Tuning a minibinder against a YceI-like protein

The surface this binder covers is a patch of loops and a short stretch of helix, where hydrophobic side chains lie alongside a histidine and a lysine. It belongs to the target, a lipid/polyisoprenoid-binding YceI-like domain-containing protein from Flavobacteriaceae.

The target sequence: MKIRLFLVVLICSVYVGNSQGSYKLSNKSILKINGSSTLHDWVVTANSKEGSMIILDGGKPNNLKIQVEVAQIKSEPGAAMDKKMHVALKEEECPNIYFESKVVKKMDGMENTYLVTGILNIAGVGLEIDIKSILKQFGGGYILKGFKEIKLRDFNIEPPTAMFGQIVVGELVTIDFNLIFE

The starting binder, 71 residues long: SAQEEHNRLMVRIFKEAKATIERMIAEAEGDGGKTPLVRGFSPAEWQALIDKLYEARDDASAFIAMFEQQL

Here is the predicted structure of the unmutated complex.
Amino acid sequence: MKIRLFLVVLICSVYVGNSQGSYKLSNKSILKINGSSTLHDWVVTANSKEGSMIILDGGKPNNLKIQVEVAQIKSEPGAAMDKKMHVALKEEECPNIYFESKVVKKMDGMENTYLVTGILNIAGVGLEIDIKSILKQFGGGYILKGFKEIKLRDFNIEPPTAMFGQIVVGELVTIDFNLIFE
Amino acid sequence: SAQEEHNRLMVRIFKEAKATIERMIAEAEGDGGKTPLVRGFSPAEWQALIDKLYEARDDASAFIAMFEQQL
């Protein structure tokens, strides 16, 4: 009798602890990286994305985790440009890029806007970044939208070059995301 | 259009660059006396130069394809 009652209390405690809304990243999500060079501006897309997010009571996002495969970051068209990018990102040693949130704060005076602070890991270098993000409820899930500018050299990434160094990729890139969690 | 004319110019420029690079590769790999000792390069340094020539050829090919696709 005491063991059965203890098991019921334990089950209820576990169930209560799992009452937070947990959402998985949809493959319909869009994650693009915009950059420049001495020749042209460019855009690449992360075609393989995984992640999760918790929505707390009151609608605040928490525990945001995103991972992308370097091998699946692609320009359209042109596999040759992709190869230079993947080498620069040190794909062989570091096949995944990932972000984990640490702190999420609602921004005063802005609707559905949050400052997401977390660790972005690229090419084996983890850096703390702040990302201003807008959260929208959509259907049975959520959309998290925003952008972040980063410097390649902050991650020990040398900007790629082409044509004997005559064409140089710009150091600043902008990560632009529309993440669907369902 | 101005965009089409720009793209045609870029194709022409990179085709000319590719042809020049291909001639440089042919000279570097031919019997024209381009040994590491004759030019003061180690074998590794010479191979690195050749590898850069091949990379530049591939770059030119990629840019030709990119601009041609936009015509």
């Amino acid at each position: 009798m005491k063991i059965r009652l203890f098991l019921v209390v334990l089950i209820c405690s576990v169930y209560v602890g799992n009452s937070q809304g947990s959402y998985k990243l949809s493959n319909k999500s869009i994650l693009k990286i915009n950059g420049s060079s001495t020749l042209h501006d460019w855009v690449v897309t992360a075609n393989s994305k995984e992640g999760s997010m918790i929505i707390l009571d009151g609608g605040k996002p928490n525990n945001l985790k995103i991972q992308v495969e370097v091998a699946q970051i692609k320009s359209e068209p042109g596999a040759a440009m992709d190869k230079k990018m993947h080498v620069a990102l040190k794909e062989e040693e570091c096949p995944n890029i990932y972000f984990e949130s640490k702190v999420v704060k609602k921004m005063d005076g802005m609707e559905n806007t949050y400052l997401v602070t977390g660790i972005l890991n690229i090419a084996g270098v983890g850096l703390e970044i702040d990302i201003k993000s807008i959260l929208k409820q959509f259907g049975g899930g959520y959309i998290l939208k925003g952008f972040k500018e980063i410097k390649l050299r902050d991650f020990n990434i040398e900007p790629p070059t082409a044509m004997f160094g005559q064409i140089v990729v710009g150091e600043l890139v902008t990560i632009d995301f529309n993440l669907i969690f369902e | 259009s101005a965009q089409e004319e720009h793209n045609r110019l870029m194709v022409r420029i990179f085709k000319e660059a590719k042809a020049t690079i291909e001639r440089m590769i042919a000279e570097a790999e031919g019997d024209g006396g381009k040994t590491p000792l004759v030019r003061g390069f180690s074998p590794a340094e010479w191979q690195a130069l050749i590898d850069k020539l091949y990379e530049a050829r591939d770059d030119a090919s990629a840019f030709i394809a990119m601009f041609e696709q936009q015509l």

The binder's third helix supplies most of the interface, helped by its first. Every structure here is computed, and every effect comes from comparing modelled interfaces, with nothing measured. Each mutant is built from and judged against the template, the best design so far.

What happens with p.Lys15Glu, which reverses a charge on the binder's first helix at a position with no steady target contact? Predicted affinity is about the same, and the template stays. The glutamate finds no partner either, and although binder Gln69 loses touch with target Pro77, there is no evident cost.

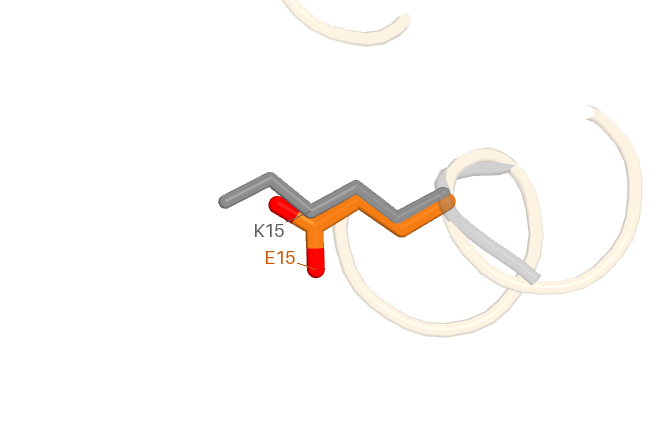
The p.Lys15Glu site, with the old side chain gray and the new one orange; target residues, blue in close-ups, are too distant to appear. The close-ups each come from a single predicted structure, whose polar contacts are dashed; the description keeps to bonds found in a majority of the models.

Binder Ala62, on the third helix, only grazes target Ala80. What does p.Ala62Asp do? Predicted affinity is higher, and this mutant becomes the template. The aspartate nestles against target Gly78, Ala80 and Met81 and hydrogen-bonds to the backbone of Ala79, Ala80 and Met81. A target helix begins here, so the carboxylate probably caps its exposed amide groups. Binder Phe63 also gains contact with target His40, and binder Ala65 with target Pro77.

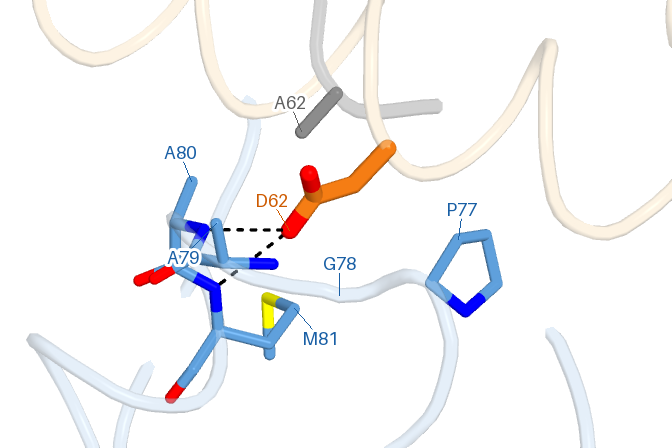
The p.Ala62Asp mutation beside target residues Pro77 through Met81.

Binder Phe14, on the first helix, rests against target Leu39 and Met163, while Ala60, on the third, also meets Met163. How does p.Phe14Ser/p.Ala60Lys fare? Predicted affinity is far lower, and the pair is discarded. The binder can no longer be placed reliably on the target. Removing an aromatic ring or pushing a charge into a hydrophobic patch could each be responsible; this mutant cannot separate them.

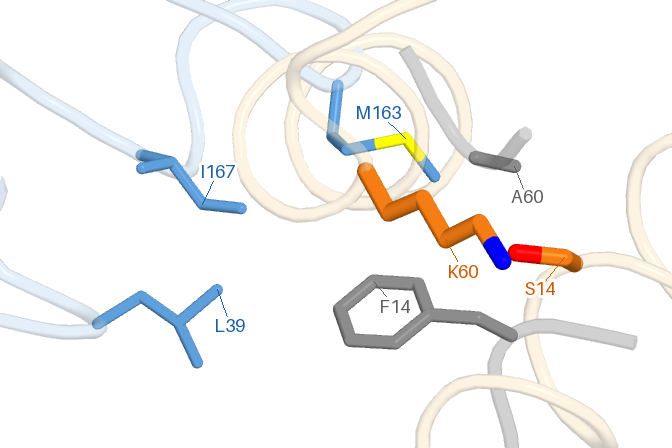
The p.Phe14Ser/p.Ala60Lys mutant laid onto the template's pose, with target Leu39, Met163 and Ile167.

Binder Asp62 hydrogen-bonds to the target backbone from Ala79 to Met81. What follows from p.Asp62Gln? The mutant has lower predicted affinity, so aspartate stays. Glutamine touches target Ala80 but keeps only the backbone bond to Met81. The contacts gained by binder Phe63 and Ala65 disappear, though binder Gln69 now bonds to the backbone of target Gly78. A longer, neutral side chain seems to make a poorer helix cap.

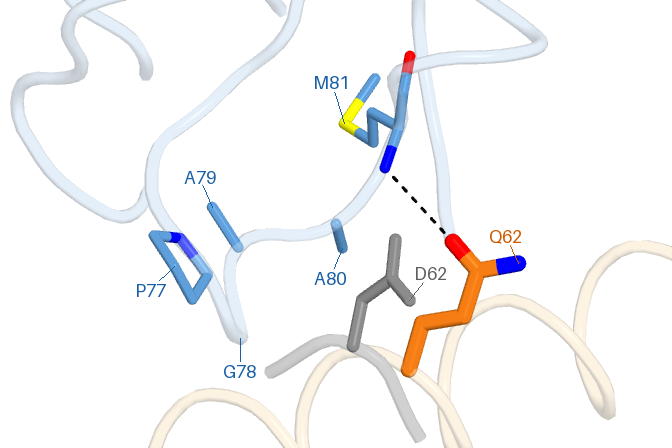
The p.Asp62Gln mutation with target Pro77 through Met81.

How does p.Phe14Tyr, which adds a hydroxyl to the binder ring lying against target Leu39 and Met163, affect the design? Predicted affinity is lower, and phenylalanine is retained. Tyrosine reaches the same partners, but binder Ala60 loses contact with Met163. The polar hydroxyl may sit awkwardly in these hydrophobic surroundings and disturb the neighboring fit.

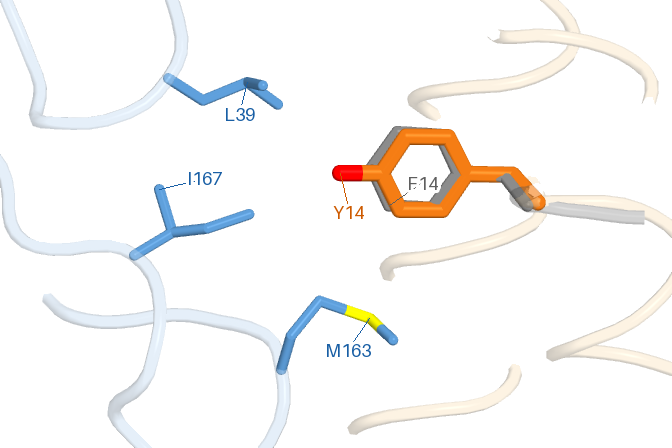
The p.Phe14Tyr mutation near target Leu39, Met163 and Ile167.

On the third helix, binder Ala65 lies against target Pro77. What comes of p.Ala65Gln? It lowers predicted affinity and is dropped. Glutamine makes no lasting target contact, and binder Asp62 loses its contact with target Gly78 and its backbone bonds to Ala79 and Ala80. Alanine's small size probably permits the close approach that the cap needs.

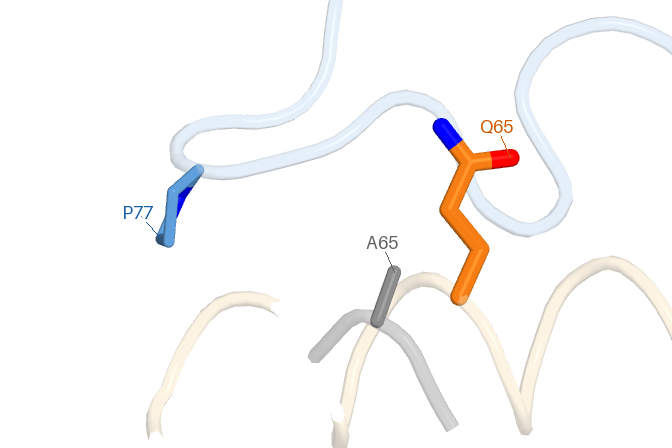
The p.Ala65Gln mutation next to target Pro77.

Its neighbor in the binder, Met66, leans on target His40. What about p.Met66Trp? Predicted affinity is higher, making this the new template. Tryptophan meets the same histidine, while binder Ile21 loses contact with target Phe164. The contacts alone do not explain the gain, but a broad, rigid ring may cover histidine better than flexible methionine does.

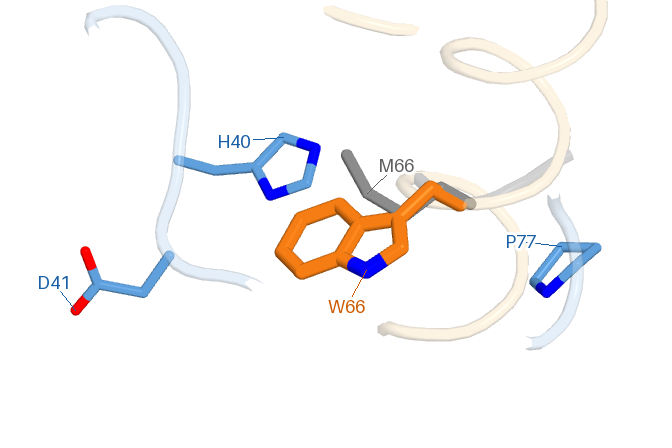
The p.Met66Trp mutation with target His40, Asp41 and Pro77.

Binder Glu55, earlier in the third helix, forms a salt bridge with target Lys84. How does p.Glu55Ala compare? Its predicted affinity is lower, and the template stands. Alanine has no steady hold on the target and no other contacts change, so the lost charge pairing is the likely cause.

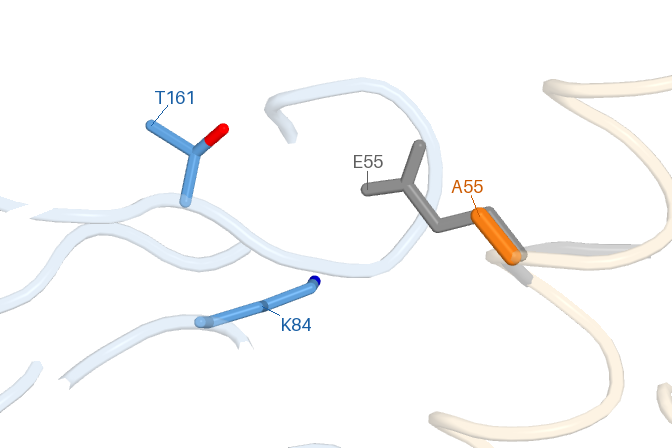
The p.Glu55Ala mutation with target Lys84 and Thr161.

Next door, binder Ala56 touches target Phe164. Where does p.Ala56Gln lead? To lower predicted affinity, so it is set aside. Glutamine contacts target Met163 and Phe164 and hydrogen-bonds to their backbone. However, binder Asp59 loses both its contact and its backbone bond with Met163, while pressing against target Lys84. The larger side chain appears to displace an interaction worth more than those it adds.

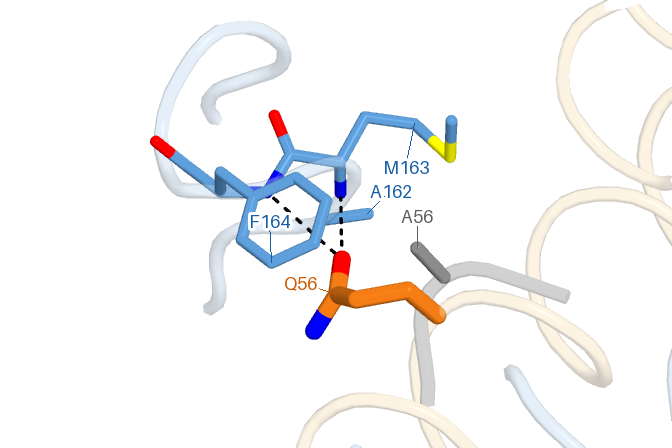
The p.Ala56Gln mutation beside target Ala162, Met163 and Phe164.

Binder Glu68 sits on the third helix without a regular target partner. Does p.Glu68Lys make a difference? Predicted affinity is essentially unchanged, as is the template. Lysine also leaves the target alone, suggesting that charge matters little here.

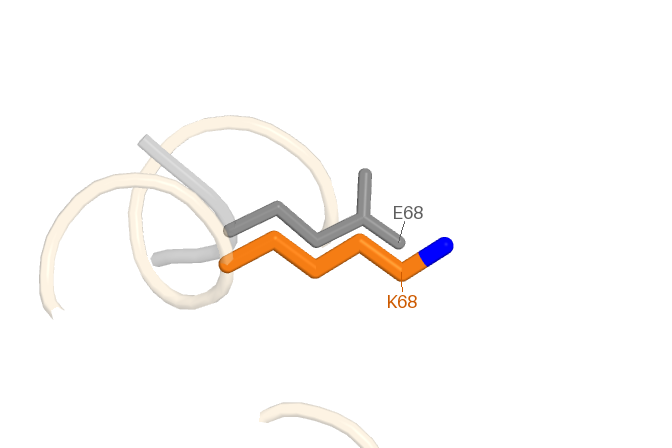
The p.Glu68Lys site, with no target residue near enough to draw.

Binder Ala56 contacts target Phe164, and Gln69, near the end of the same helix, contacts target Pro77. What does p.Ala56Gly/p.Gln69Leu bring? Predicted affinity is higher, and both mutations enter the template. Gly56 only brushes target Met163 and Phe164, Leu69 rests on Pro77, and binder Ile21 regains Phe164. Glycine may give the target loop room, and leucine may better suit proline's nonpolar ring, but neither can be credited alone.

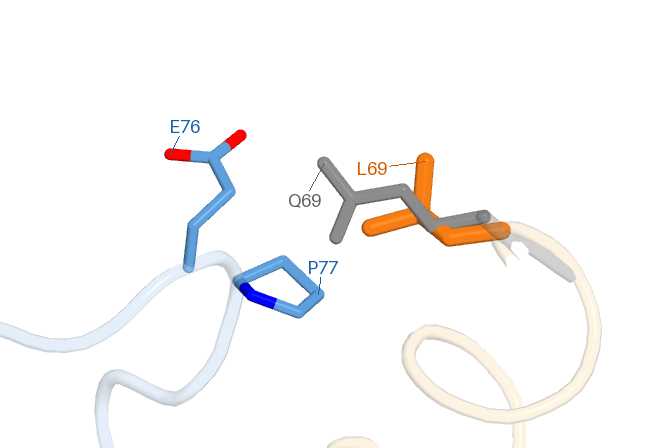
The p.Gln69Leu mutation with target Glu76 and Pro77.

What is the effect of p.Phe41Met, at a binder loop position with no consistent target contact? Predicted affinity hardly moves, and the mutation is not kept. Methionine likewise stays out of the interface, which probably explains the indifference.

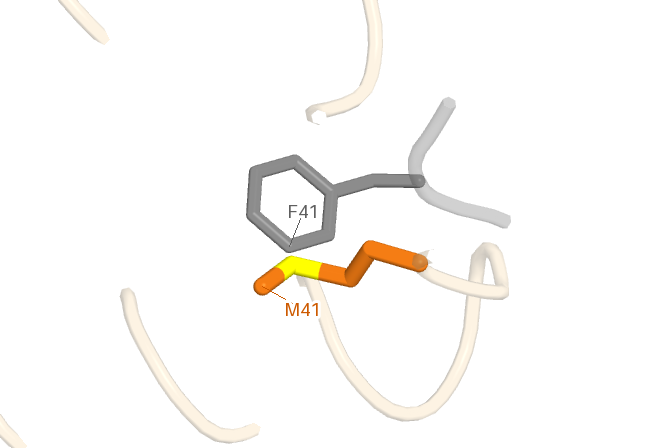
The p.Phe41Met site, with no target residue in drawing range.

Binder Ile13, on the first helix, has no stable target contact. How does trimming it with p.Ile13Val turn out? Predicted affinity is similar, so isoleucine remains. Valine does not engage the target either; binder Asp62 picks up a contact with target Met81, to no apparent benefit.

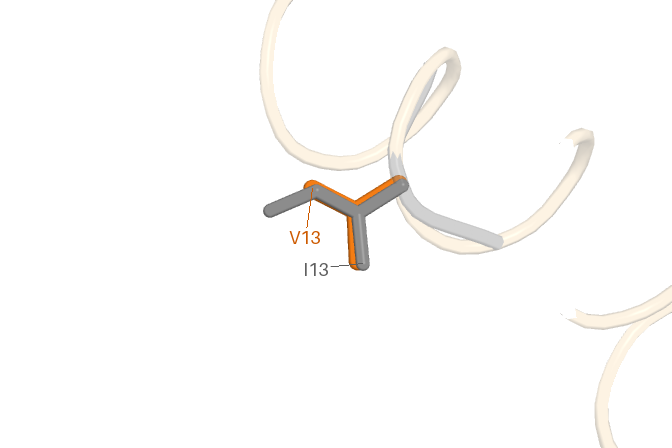
The p.Ile13Val site, with no target residue close enough to show.

On the third helix, binder Asp59 forms a salt bridge with target Lys84, touches Ala162 and Met163, and hydrogen-bonds to the Met163 backbone. What happens with p.Asp59Val? Predicted affinity is lower, and aspartate stays. Valine contacts target Met81 and Met163 but makes neither polar interaction, and binder Phe63 loses target His40. Hydrophobic contact seems unable to replace a carboxylate that links the target's helix and loop.

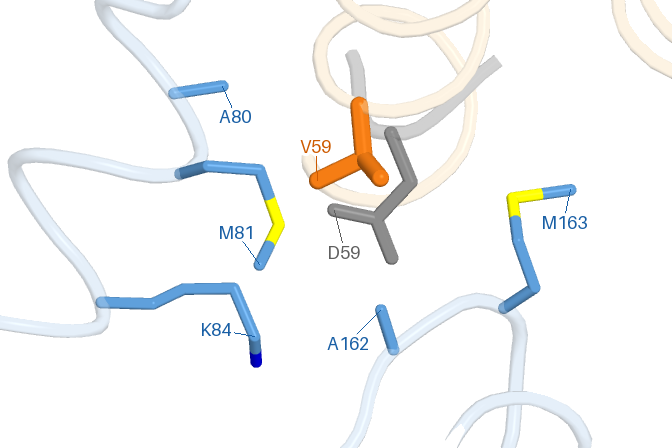
The p.Asp59Val mutation among target Ala80, Met81, Lys84, Ala162 and Met163.

Neither Ala19 on the binder's first helix nor Ile50 on its third steadily touches the target. What does p.Ala19Arg/p.Ile50Leu change? Predicted affinity stays about level, and the template is kept. Both replacements remain outside the interface, presumably with little chance to influence it.

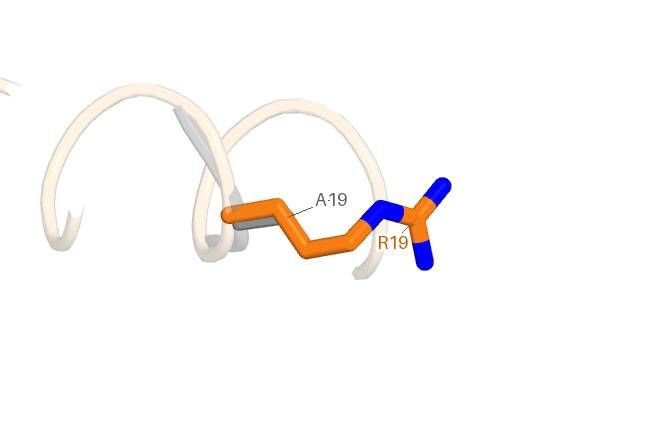
The p.Ala19Arg site, with no target residue near enough to appear.

Back at binder Asp59, partner to target Lys84, Ala162 and Met163, how does p.Asp59Lys fare? Predicted affinity is far lower, and the mutant is rejected. No trustworthy bound arrangement emerges, so its contacts are unknown. Plausibly, lysine forfeits the carboxylate's interactions, as valine does, and also repels Lys84.

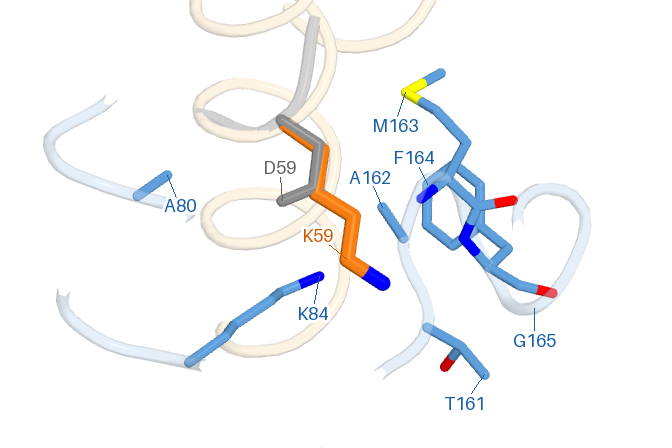
The p.Asp59Lys mutant laid onto the template's pose, near target residues including Lys84, Ala162 and Met163.

Binder Lys52, on the third helix, just skims target Phe164. What results from p.Lys52Ala? Predicted affinity is much the same, and the template holds. Alanine makes an equally marginal contact, so the long side chain probably contributes little.

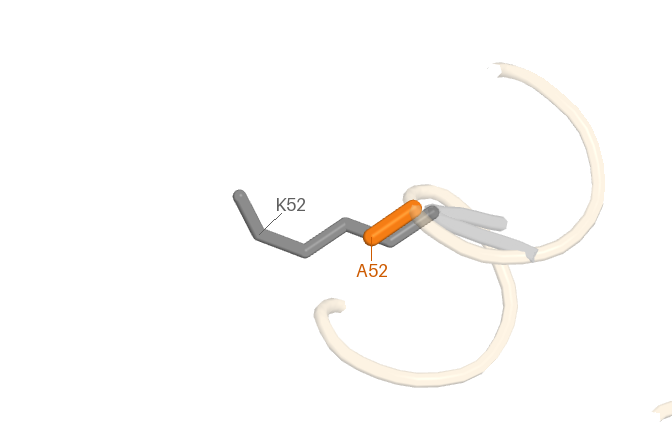
The p.Lys52Ala site, with no target residue close enough to draw.

The best design overall carries p.Ala56Gly/p.Ala62Asp/p.Met66Trp/p.Gln69Leu. Its predicted affinity is far higher than the starting binder's, and its interface is modelled with confidence.

Its sequence: SAQEEHNRLMVRIFKEAKATIERMIAEAEGDGGKTPLVRGFSPAEWQALIDKLYEGRDDASDFIAWFELQL

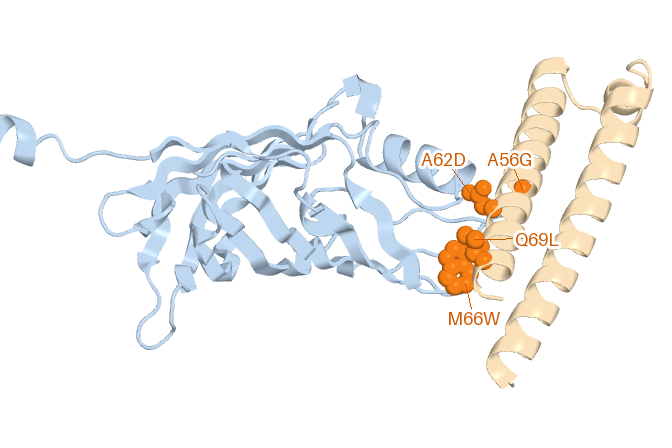
The final complex, with the target pale blue, the binder pale orange and side chains that differ from the start as orange spheres.

Against this target, the predictions favor a helix with well-placed acidic side chains: binder Asp62 to cap the target helix at Ala79 to Met81, and Glu55 and Asp59 to pair with target Lys84. They also favor a hydrophobic face, with binder Phe14 and Phe63 against target Leu39, Met163 and Ile167, and Trp66 on target His40. Binder Phe67 and Ile21 extend that face, though they, like Phe63, are untested by mutation. Small side chains appear to suit binder positions 56, 65 and perhaps 60, while Leu69 on target Pro77 is supported only together with Gly56.

The predictions disfavor removing those acidic groups, above all by putting lysine at binder position 59, as well as adding a hydroxyl to Phe14, pairing Ser14 with Lys60, or crowding positions 56 and 65 with glutamine. Mutations away from the interface offer little predicted benefit.